The target is a DUF86 domain-containing protein from Gammaproteobacteria.

Target sequence: MDRFGDNYQESILEHVKQCLEELEELQAISTSRTWTRLEYRAAERLLHILIEAAIGYAKQRVKKTAVAIPSDAYQAFEKLVDLNILNAQELVTWKKIIGLRNVLVHDYLNLNRELIKSIIDKQDYKVIADFFAKA

Starting nanobody, numbered sequentially along the chain: QVQLQESGGGLVQPGGSLRLSCAASGFTDDIVDMRWYRQAPGEEREFVAFILDFFGFTNYADSVKGRFTISRDNGKNTLYLQMNSLKPEDTAVYFCVANDVHGRDSWGQGTQVTVSS

Structure prediction before any mutation:
């Protein structure tokens, strides 16, 4: 009974679950000691993966409605508001998350360990995880 | 299409202070971060500071930490750079940059800061 889109969605959700478990492990380590360089790289990579997974998930949900193919990440979330899957306040939050993604992609050399550590220690990434709980 | 206009540059003695402003206009609701870069004569542009809308995070180049402070107003339409304890090596053209939700950068024209005794 699996459709192509349903298999894709399930695969993303399993990947996200694993990603979130690993982010929790890194946060637990951070409470007891300083991260190694490798752990820092893992934290940065996991955050990037989580955001890209959310963007991919959003695009897939828009494609299932045949409304239009989103041209970029922000447009995908705008379309979800048009579809009443997100509200206007949630779109404001996603605009900020896309800003974080742009820093991770475009300003990689300027990103410092304090930003990544803060996001993990405060679990600020959970606002991204909440997206995947929506029906 | 965001348009940026810097102001507040000028001539100041070592140890002095300046506050730079960057007024944003156009599609300002699309802005997700704002930054300051600077360029001294004959050198490449260098990062100075940024402010990210995601939880208000800020970051600074090591050369300016503790001396410079980046901030935005409540309306998010004006970016500031408070520069204290200025040194001759801070002499440069300072550029405001805005990044939008589509990943595009918009640059201001720059404002000259000269630190000279």
């Amino acid at each position: 009974m699996d459709r192509f889109g349903d298999n894709y969605q399930e695969s993303i959700l399993e990947h996200v679950k694993q990603c979130l478990e690993e982010l929790e492990e890194l946060q637990a380590i951070s409470t007891s000691r300083t991260w190694t360089r490798l752990e820092y790289r893992a934290a940065e990579r996991l955050l990037h993966i989580l955001i890209e997974a959310a963007i991919g998930y959003a695009k897939q949900r828009v494609k299932k409605t045949a409304v239009a193919i989103p041209s970029d990440a922000y447009q995908a979330f705008e379309k979800l508001v048009d579809l009443n899957i997100l509200n206007a306040q949630e779109l404001v939050t996603w605009k900020k998350i896309i800003g974080l993604r742009n820093v991770l992609v475009h300003d990689y050399l300027n990103l410092n360990r304090e930003l990544i550590k803060s996001i993990i220690d405060k679990q600020d990434y959970k606002v991204i995880a909440d997206f995947f709980a929506k029906a | 299409q965001v348009q940026l206009q810097e102001s507040g540059g000028g001539l100041v003695q070592p140890g002095g202070s300046l506050r730079l402003s960057c007024a944003a206009s156009g599609f300002t609701d699309d802005i997700v971060d704002m930054r300051w870069y600077r360029q001294a004569p004959g050198e490449e542009r260098e990062f100075v500071a940024f402010i990210l809308d995601f939880f208000g995070f800020t970051n600074y180049a090591d050369s300016v930490k503790g001396r410079f402070t980046i901030s935005r107003d409540n309306g998010k339409n004006t970016l500031y750079l408070q520069m204290n304890s200025l040194k001759p090596e801070d002499t440069a053209v300072y550029f405001c940059v805005a990044n939008d939700v589509h990943g595009r950068d918009s640059w201001g024209q720059g404002t000259q800061v000269t630190v000279s005794s």

All structures and binding effects here come from computation, not measurement.

The binder's Asp33, in CDR1, only grazes target Val103. Is binding preserved in the Asp33Ile variant?

Prediction: Preserved and improved. Ile33 rests against target Gly99 and Val103, a nonpolar patch of helix that probably suits a hydrocarbon better than a carboxylate. This variant becomes the parent, the design on which further mutations are made and judged.

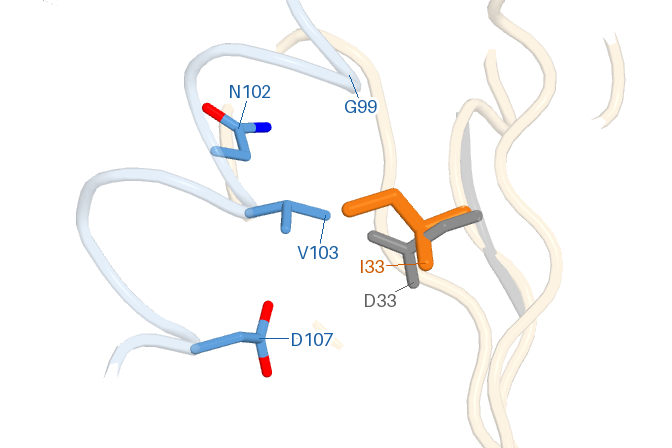
Asp33Ile, with the old side chain gray, the new one orange, and target Gly99, Asn102, Val103 and Asp107 blue. Only one of the repeated predictions is pictured each time, with dashes for its possible hydrogen bonds; the text goes by what most predictions agree on, which may be fewer bonds.

Consider Asp30Pro in CDR1, where the aspartate forms a salt bridge with target Lys95. Is it worth it?

Prediction: Probably not; binding is expected to fall. Proline still touches Lys95 but cannot pair with its charge, which is the likely cost. The parent keeps Asp30.

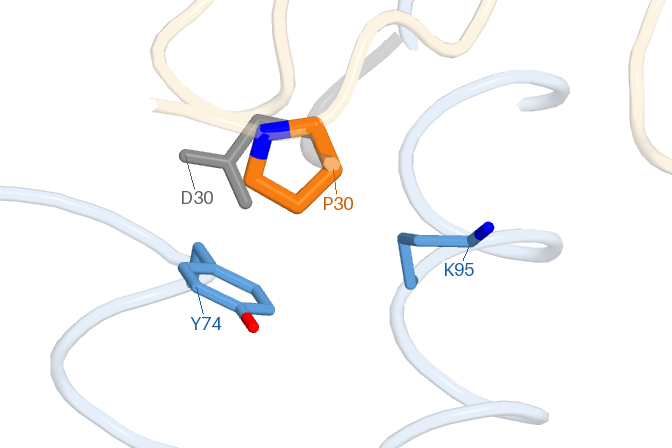
Asp30Pro beside target Tyr74 and Lys95.

Phe55 in CDR2 lies against target Asp124. Good or bad for binding: Phe55Ser?

Prediction: Bad. Serine merely brushes target Leu115, and binder Phe57 trades target Ser118 and Ile119 for Glu114. The ring at 55 may help hold its neighbor in place.

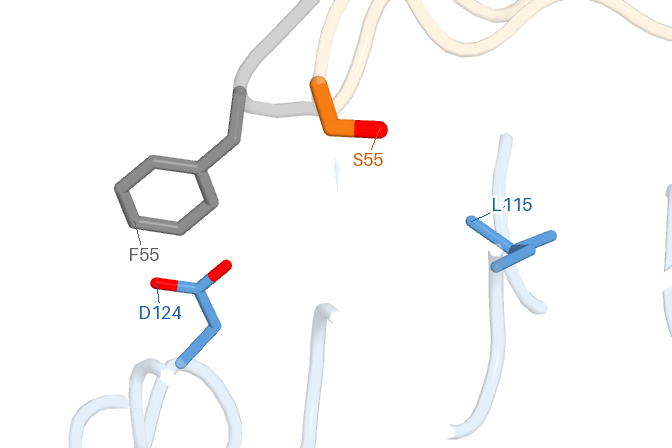
Phe55Ser with target Leu115 and Asp124.

Next door, binder Phe54 nestles among target Lys96, Ile97, Leu100 and Asp124. After Phe54Val, does the binder attach better than before?

Prediction: No, it attaches far less well. Valine reaches only Lys96. Binder Phe55 picks up target Leu100 and Ile119, but apparently cannot make up for the missing ring.

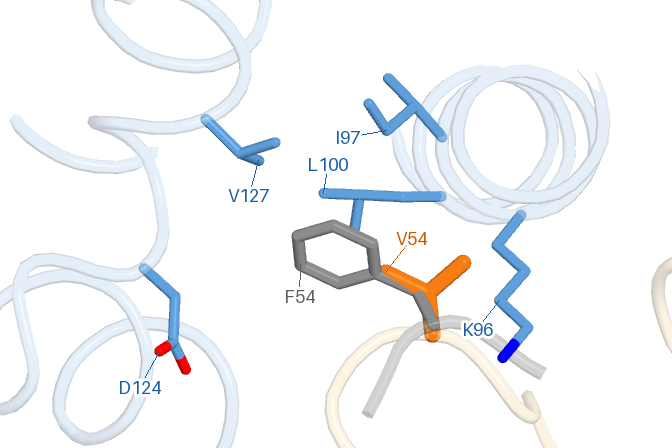
Phe54Val among target Lys96, Ile97, Leu100, Asp124 and Val127.

Asp53 in CDR2 leans on target Lys96. Can you tell whether Asp53Tyr makes this a weaker binder?

Prediction: Yes, a much weaker binder. Tyrosine finds no steady partner, and binder Phe54 loses target Ile97, Leu100 and Asp124. The short aspartate may set the loop shape that seats Phe54.

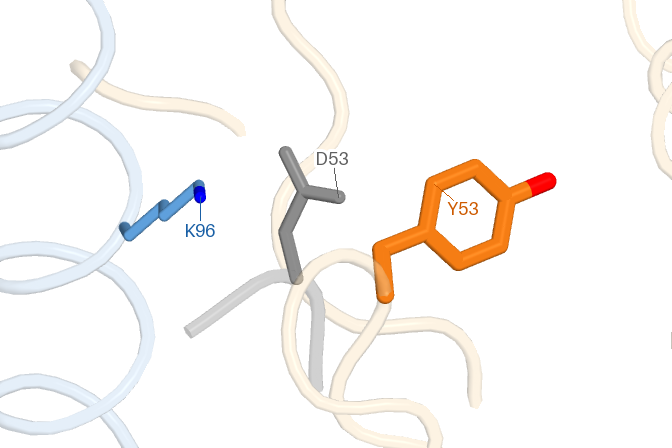
Asp53Tyr near target Lys96.

Return to binder Phe55 and its contact with target Asp124. Is Phe55Tyr harmful or helpful to the complex?

Prediction: Harmful. Tyrosine keeps that contact, but binder Phe54 loses its own with Asp124. A ring alone seems insufficient here, and the added hydroxyl may disturb the neighboring fit.

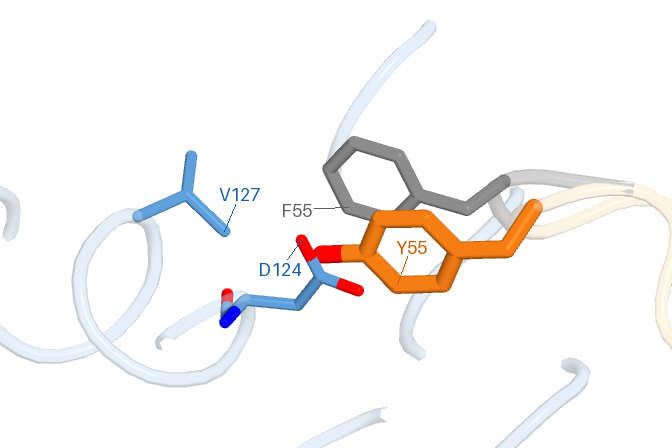
Phe55Tyr with target Asp124 and Val127.

Phe54Leu replaces the binder ring that meets target Lys96, Ile97, Leu100 and Asp124. Is binding preserved in this variant?

Prediction: No, it is reduced. Leucine holds Lys96 and Leu100 but gives up Ile97 and Asp124. The loss is milder than with valine, suggesting that what counts is how fully a hydrophobic side chain fills this site.

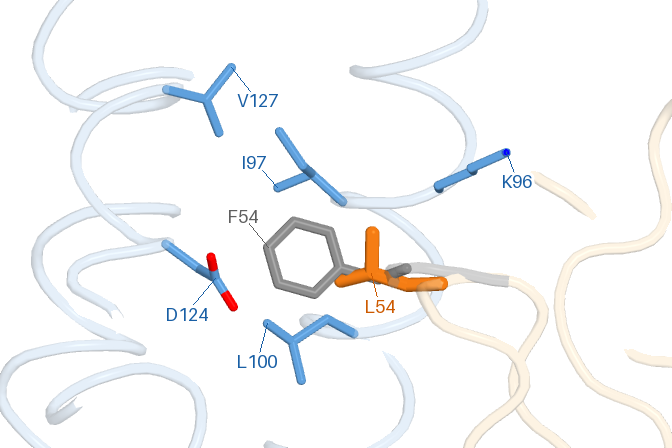
Phe54Leu among target Lys96, Ile97, Leu100, Asp124 and Val127.

Val32 in CDR1 sits against target Lys95 and Gly99. Would Val32His be worth making?

Prediction: Probably not; binding is expected to fall sharply. The binder can no longer be placed on the target with confidence, so there are no new contacts to read. Perhaps a larger, more polar side chain cannot fit so close to the helix.

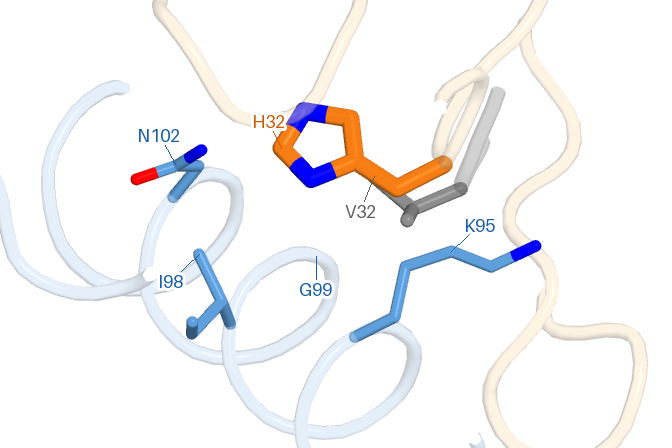
Val32His with target Lys95, Ile98, Gly99 and Asn102.

Asn59 in CDR2 hydrogen-bonds to the backbone of target Asn110, in a loop. Good or bad for binding: Asn59Arg?

Prediction: Very bad. No reliable bound arrangement emerges. Arginine may be too long for the space beside this loop, though without contacts that remains a guess.

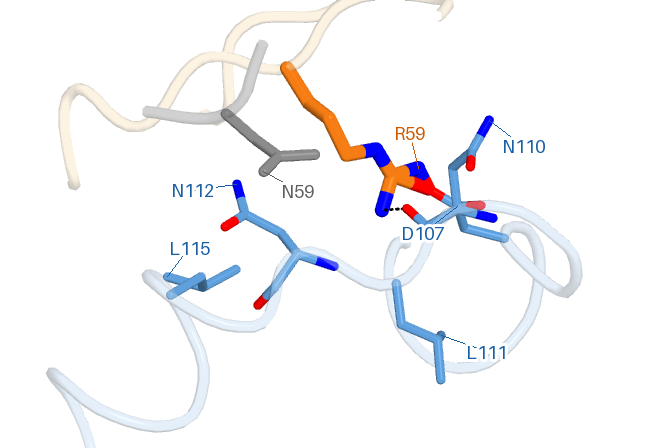
Asn59Arg near target Asp107, Asn110, Leu111, Asn112 and Leu115.

Phe54Arg puts a positive charge where the binder's ring touches target Lys96, Ile97, Leu100 and Asp124. Would you say the binder now attaches better?

Prediction: No, it attaches much less well. Arginine retains only Lys96, which binder Phe55 now also touches, and brings its charge close to target Lys95. Repulsion probably compounds the lost hydrophobic packing.

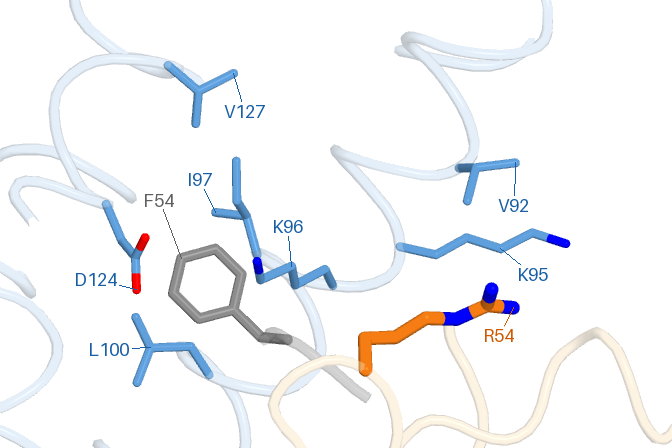
Phe54Arg with target residues including Lys95, Lys96, Ile97, Leu100 and Asp124.

Asn59Ser shortens the binder side chain that bonds to the backbone of target Asn110. Does it make for a weaker binder?

Prediction: Not weaker, just about equivalent. Serine keeps that hydrogen bond and also bonds to target Asn112, while binder Phe50 gains contact with Asn110. A small polar residue seems sufficient, and the extra contacts bring no clear benefit. The parent retains Asn59.

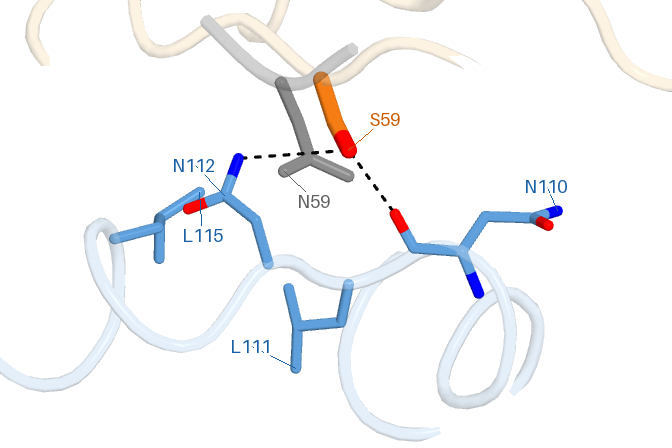
Asn59Ser beside target Asn110, Leu111, Asn112 and Leu115.

In CDR3, Val101 touches target Tyr74 and Lys95. Is Val101Ile harmful or helpful to the complex?

Prediction: Harmful. Isoleucine meets the same residues, while elsewhere binder Arg35 loses its salt bridge to target Asp107. The local contacts do not explain the decline.

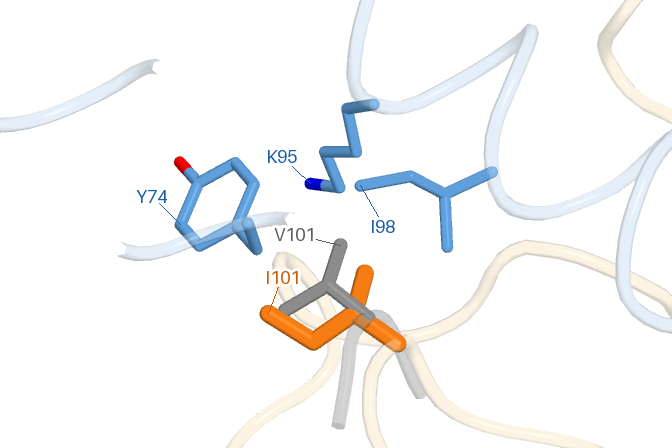
Val101Ile with target Tyr74, Lys95 and Ile98.

Asn59Leu swaps the binder amide bonded to target Asn110's backbone for a hydrocarbon of similar size. Is binding preserved?

Prediction: No, it is greatly reduced. Leucine touches target Leu111 and Glu114 but cannot make the hydrogen bond. Binder Leu52 and Phe54 both lose target Leu100, and binder Arg35 exchanges its salt bridge with target Asp107 for a hydrogen bond to Tyr108. Taken with serine and arginine, this suggests that position 59 needs to be both compact and polar.

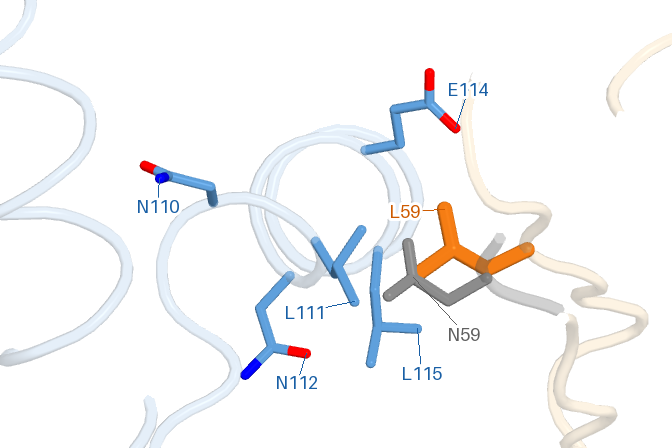
Asn59Leu near target Asn110, Leu111, Asn112, Glu114 and Leu115.

Phe50 in CDR2 presses against target Val103 and Leu115. How about Phe50Tyr: is it worth it?

Prediction: Probably not; a large drop in binding is expected. Tyrosine keeps Val103 but loses Leu115, and binder Phe54 parts from target Asp124. A new hydrogen bond from the backbone of binder Thr58 to target Asn112 does not compensate. The hydroxyl is probably costly to bury in such nonpolar surroundings.

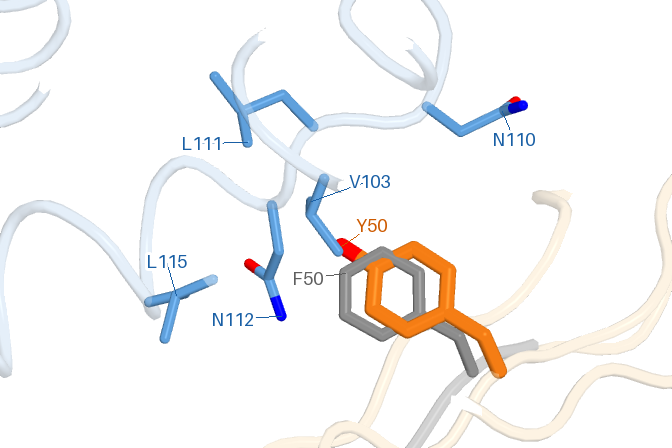
Phe50Tyr with target Val103, Asn110, Leu111, Asn112 and Leu115.

Asp53Glu keeps the binder's negative charge but lengthens the side chain resting on target Lys96. Good or bad for binding?

Prediction: Bad. Glutamate makes no lasting contact, and binder Ile33, Phe54 and Phe57 lose target Gly99, Asp124 and Ile119, respectively. Charge alone is apparently not enough; as the tyrosine variant suggests, aspartate's size and shape may matter.

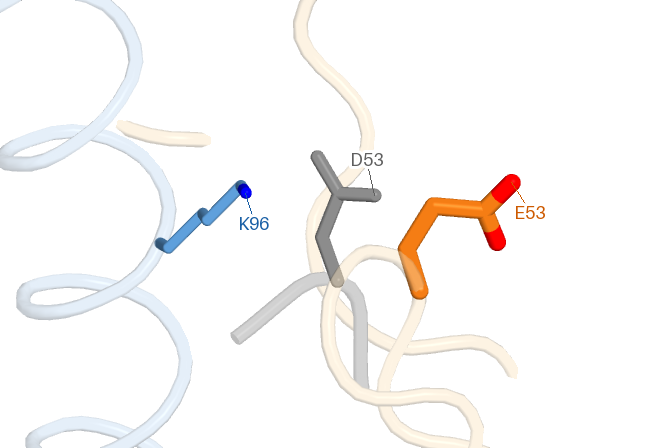
Asp53Glu beside target Lys96.

Arg35 in CDR1 forms a salt bridge with target Asp107. After Arg35Trp, does the binder attach better than before?

Prediction: Yes, it attaches better. Tryptophan lies against target His106 and Leu109. Binder Ile33 and framework Phe47 also reach Leu109, and binder Asp105 hydrogen-bonds to His106, although binder Phe57 loses target Ser118. Covering the loop's leucine probably repays the lost salt bridge. This variant, Asp33Ile/Arg35Trp, becomes the parent.

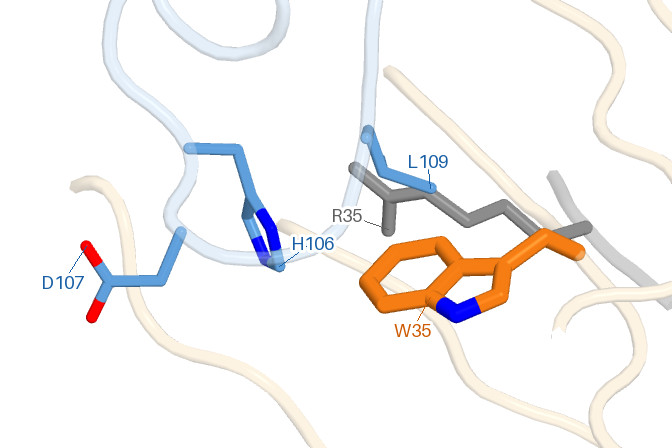
Arg35Trp with target His106, Asp107 and Leu109.

In this parent, Phe57 of CDR2 contacts target Leu115 and Ile119. Might Phe57Tyr make it a weaker binder?

Prediction: Not weaker; stronger, in fact. Tyrosine keeps those contacts, extends to target Ser118 and Asp124, and hydrogen-bonds to Asp124 and the backbone of Ser118 and Ile119. Elsewhere, binder Phe50 and Phe54 gain target Leu115 and Val127, respectively, while binder Ile33 loses target Asn102 and Leu109. Target Lys95 exchanges a bond to binder Asp29's backbone for a salt bridge with Asp30. The hydroxyl probably pays here because it finds polar partners while the ring stays in place. The mutation is kept.

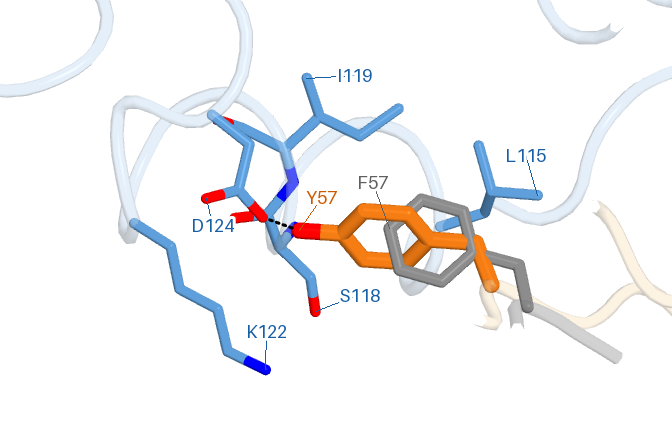
Phe57Tyr among target Leu115, Ser118, Ile119, Lys122 and Asp124.

The best design overall is Asp33Ile/Arg35Trp/Phe57Tyr. It is predicted to bind far better than the starting nanobody, and its interface is modelled with confidence.

Final sequence: QVQLQESGGGLVQPGGSLRLSCAASGFTDDIVIMWWYRQAPGEEREFVAFILDFFGYTNYADSVKGRFTISRDNGKNTLYLQMNSLKPEDTAVYFCVANDVHGRDSWGQGTQVTVSS

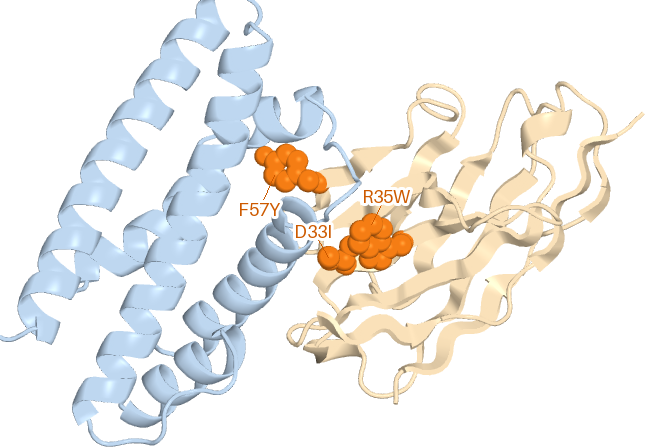
The whole final complex, with the target pale blue, the binder pale orange, and the side chains of Ile33, Trp35 and Tyr57 as orange spheres.

So what does this target want from a binder? The predictions favor a closely fitted hydrophobic center. Binder Phe54 fills the site around target Ile97 and Leu100, supported by binder Phe55, and binder Phe50 covers target Val103 and Leu115. In CDR1, a small Val32 and a nonpolar Ile33 suit the helix at target Gly99, while the broad ring of binder Trp35 covers target Leu109.

Around that center, the predictions favor polar groups with partners within reach: binder Asp30 at target Lys95, binder Asp53 at target Lys96, binder Tyr57 at target Asp124 and the nearby backbone, and asparagine or serine at binder position 59 against the target loop from Asn110 to Asn112. In CDR3, valine is preferred to isoleucine at 101. Binder Asn99 and His102 hydrogen-bond to target Asn102 and Asp72, respectively, though no variant tests them.

On the binder, the predictions argue against shrinking the rings at 54 and 55, placing a positive charge at 54, putting proline at 30, enlarging 32 or 53, and making 59 long or greasy. They also distinguish between sites for the same substitution: changing phenylalanine to tyrosine is favored at 57, where the new residue finds hydrogen bonds to the target, and disfavored at 50 and 55, where it finds none.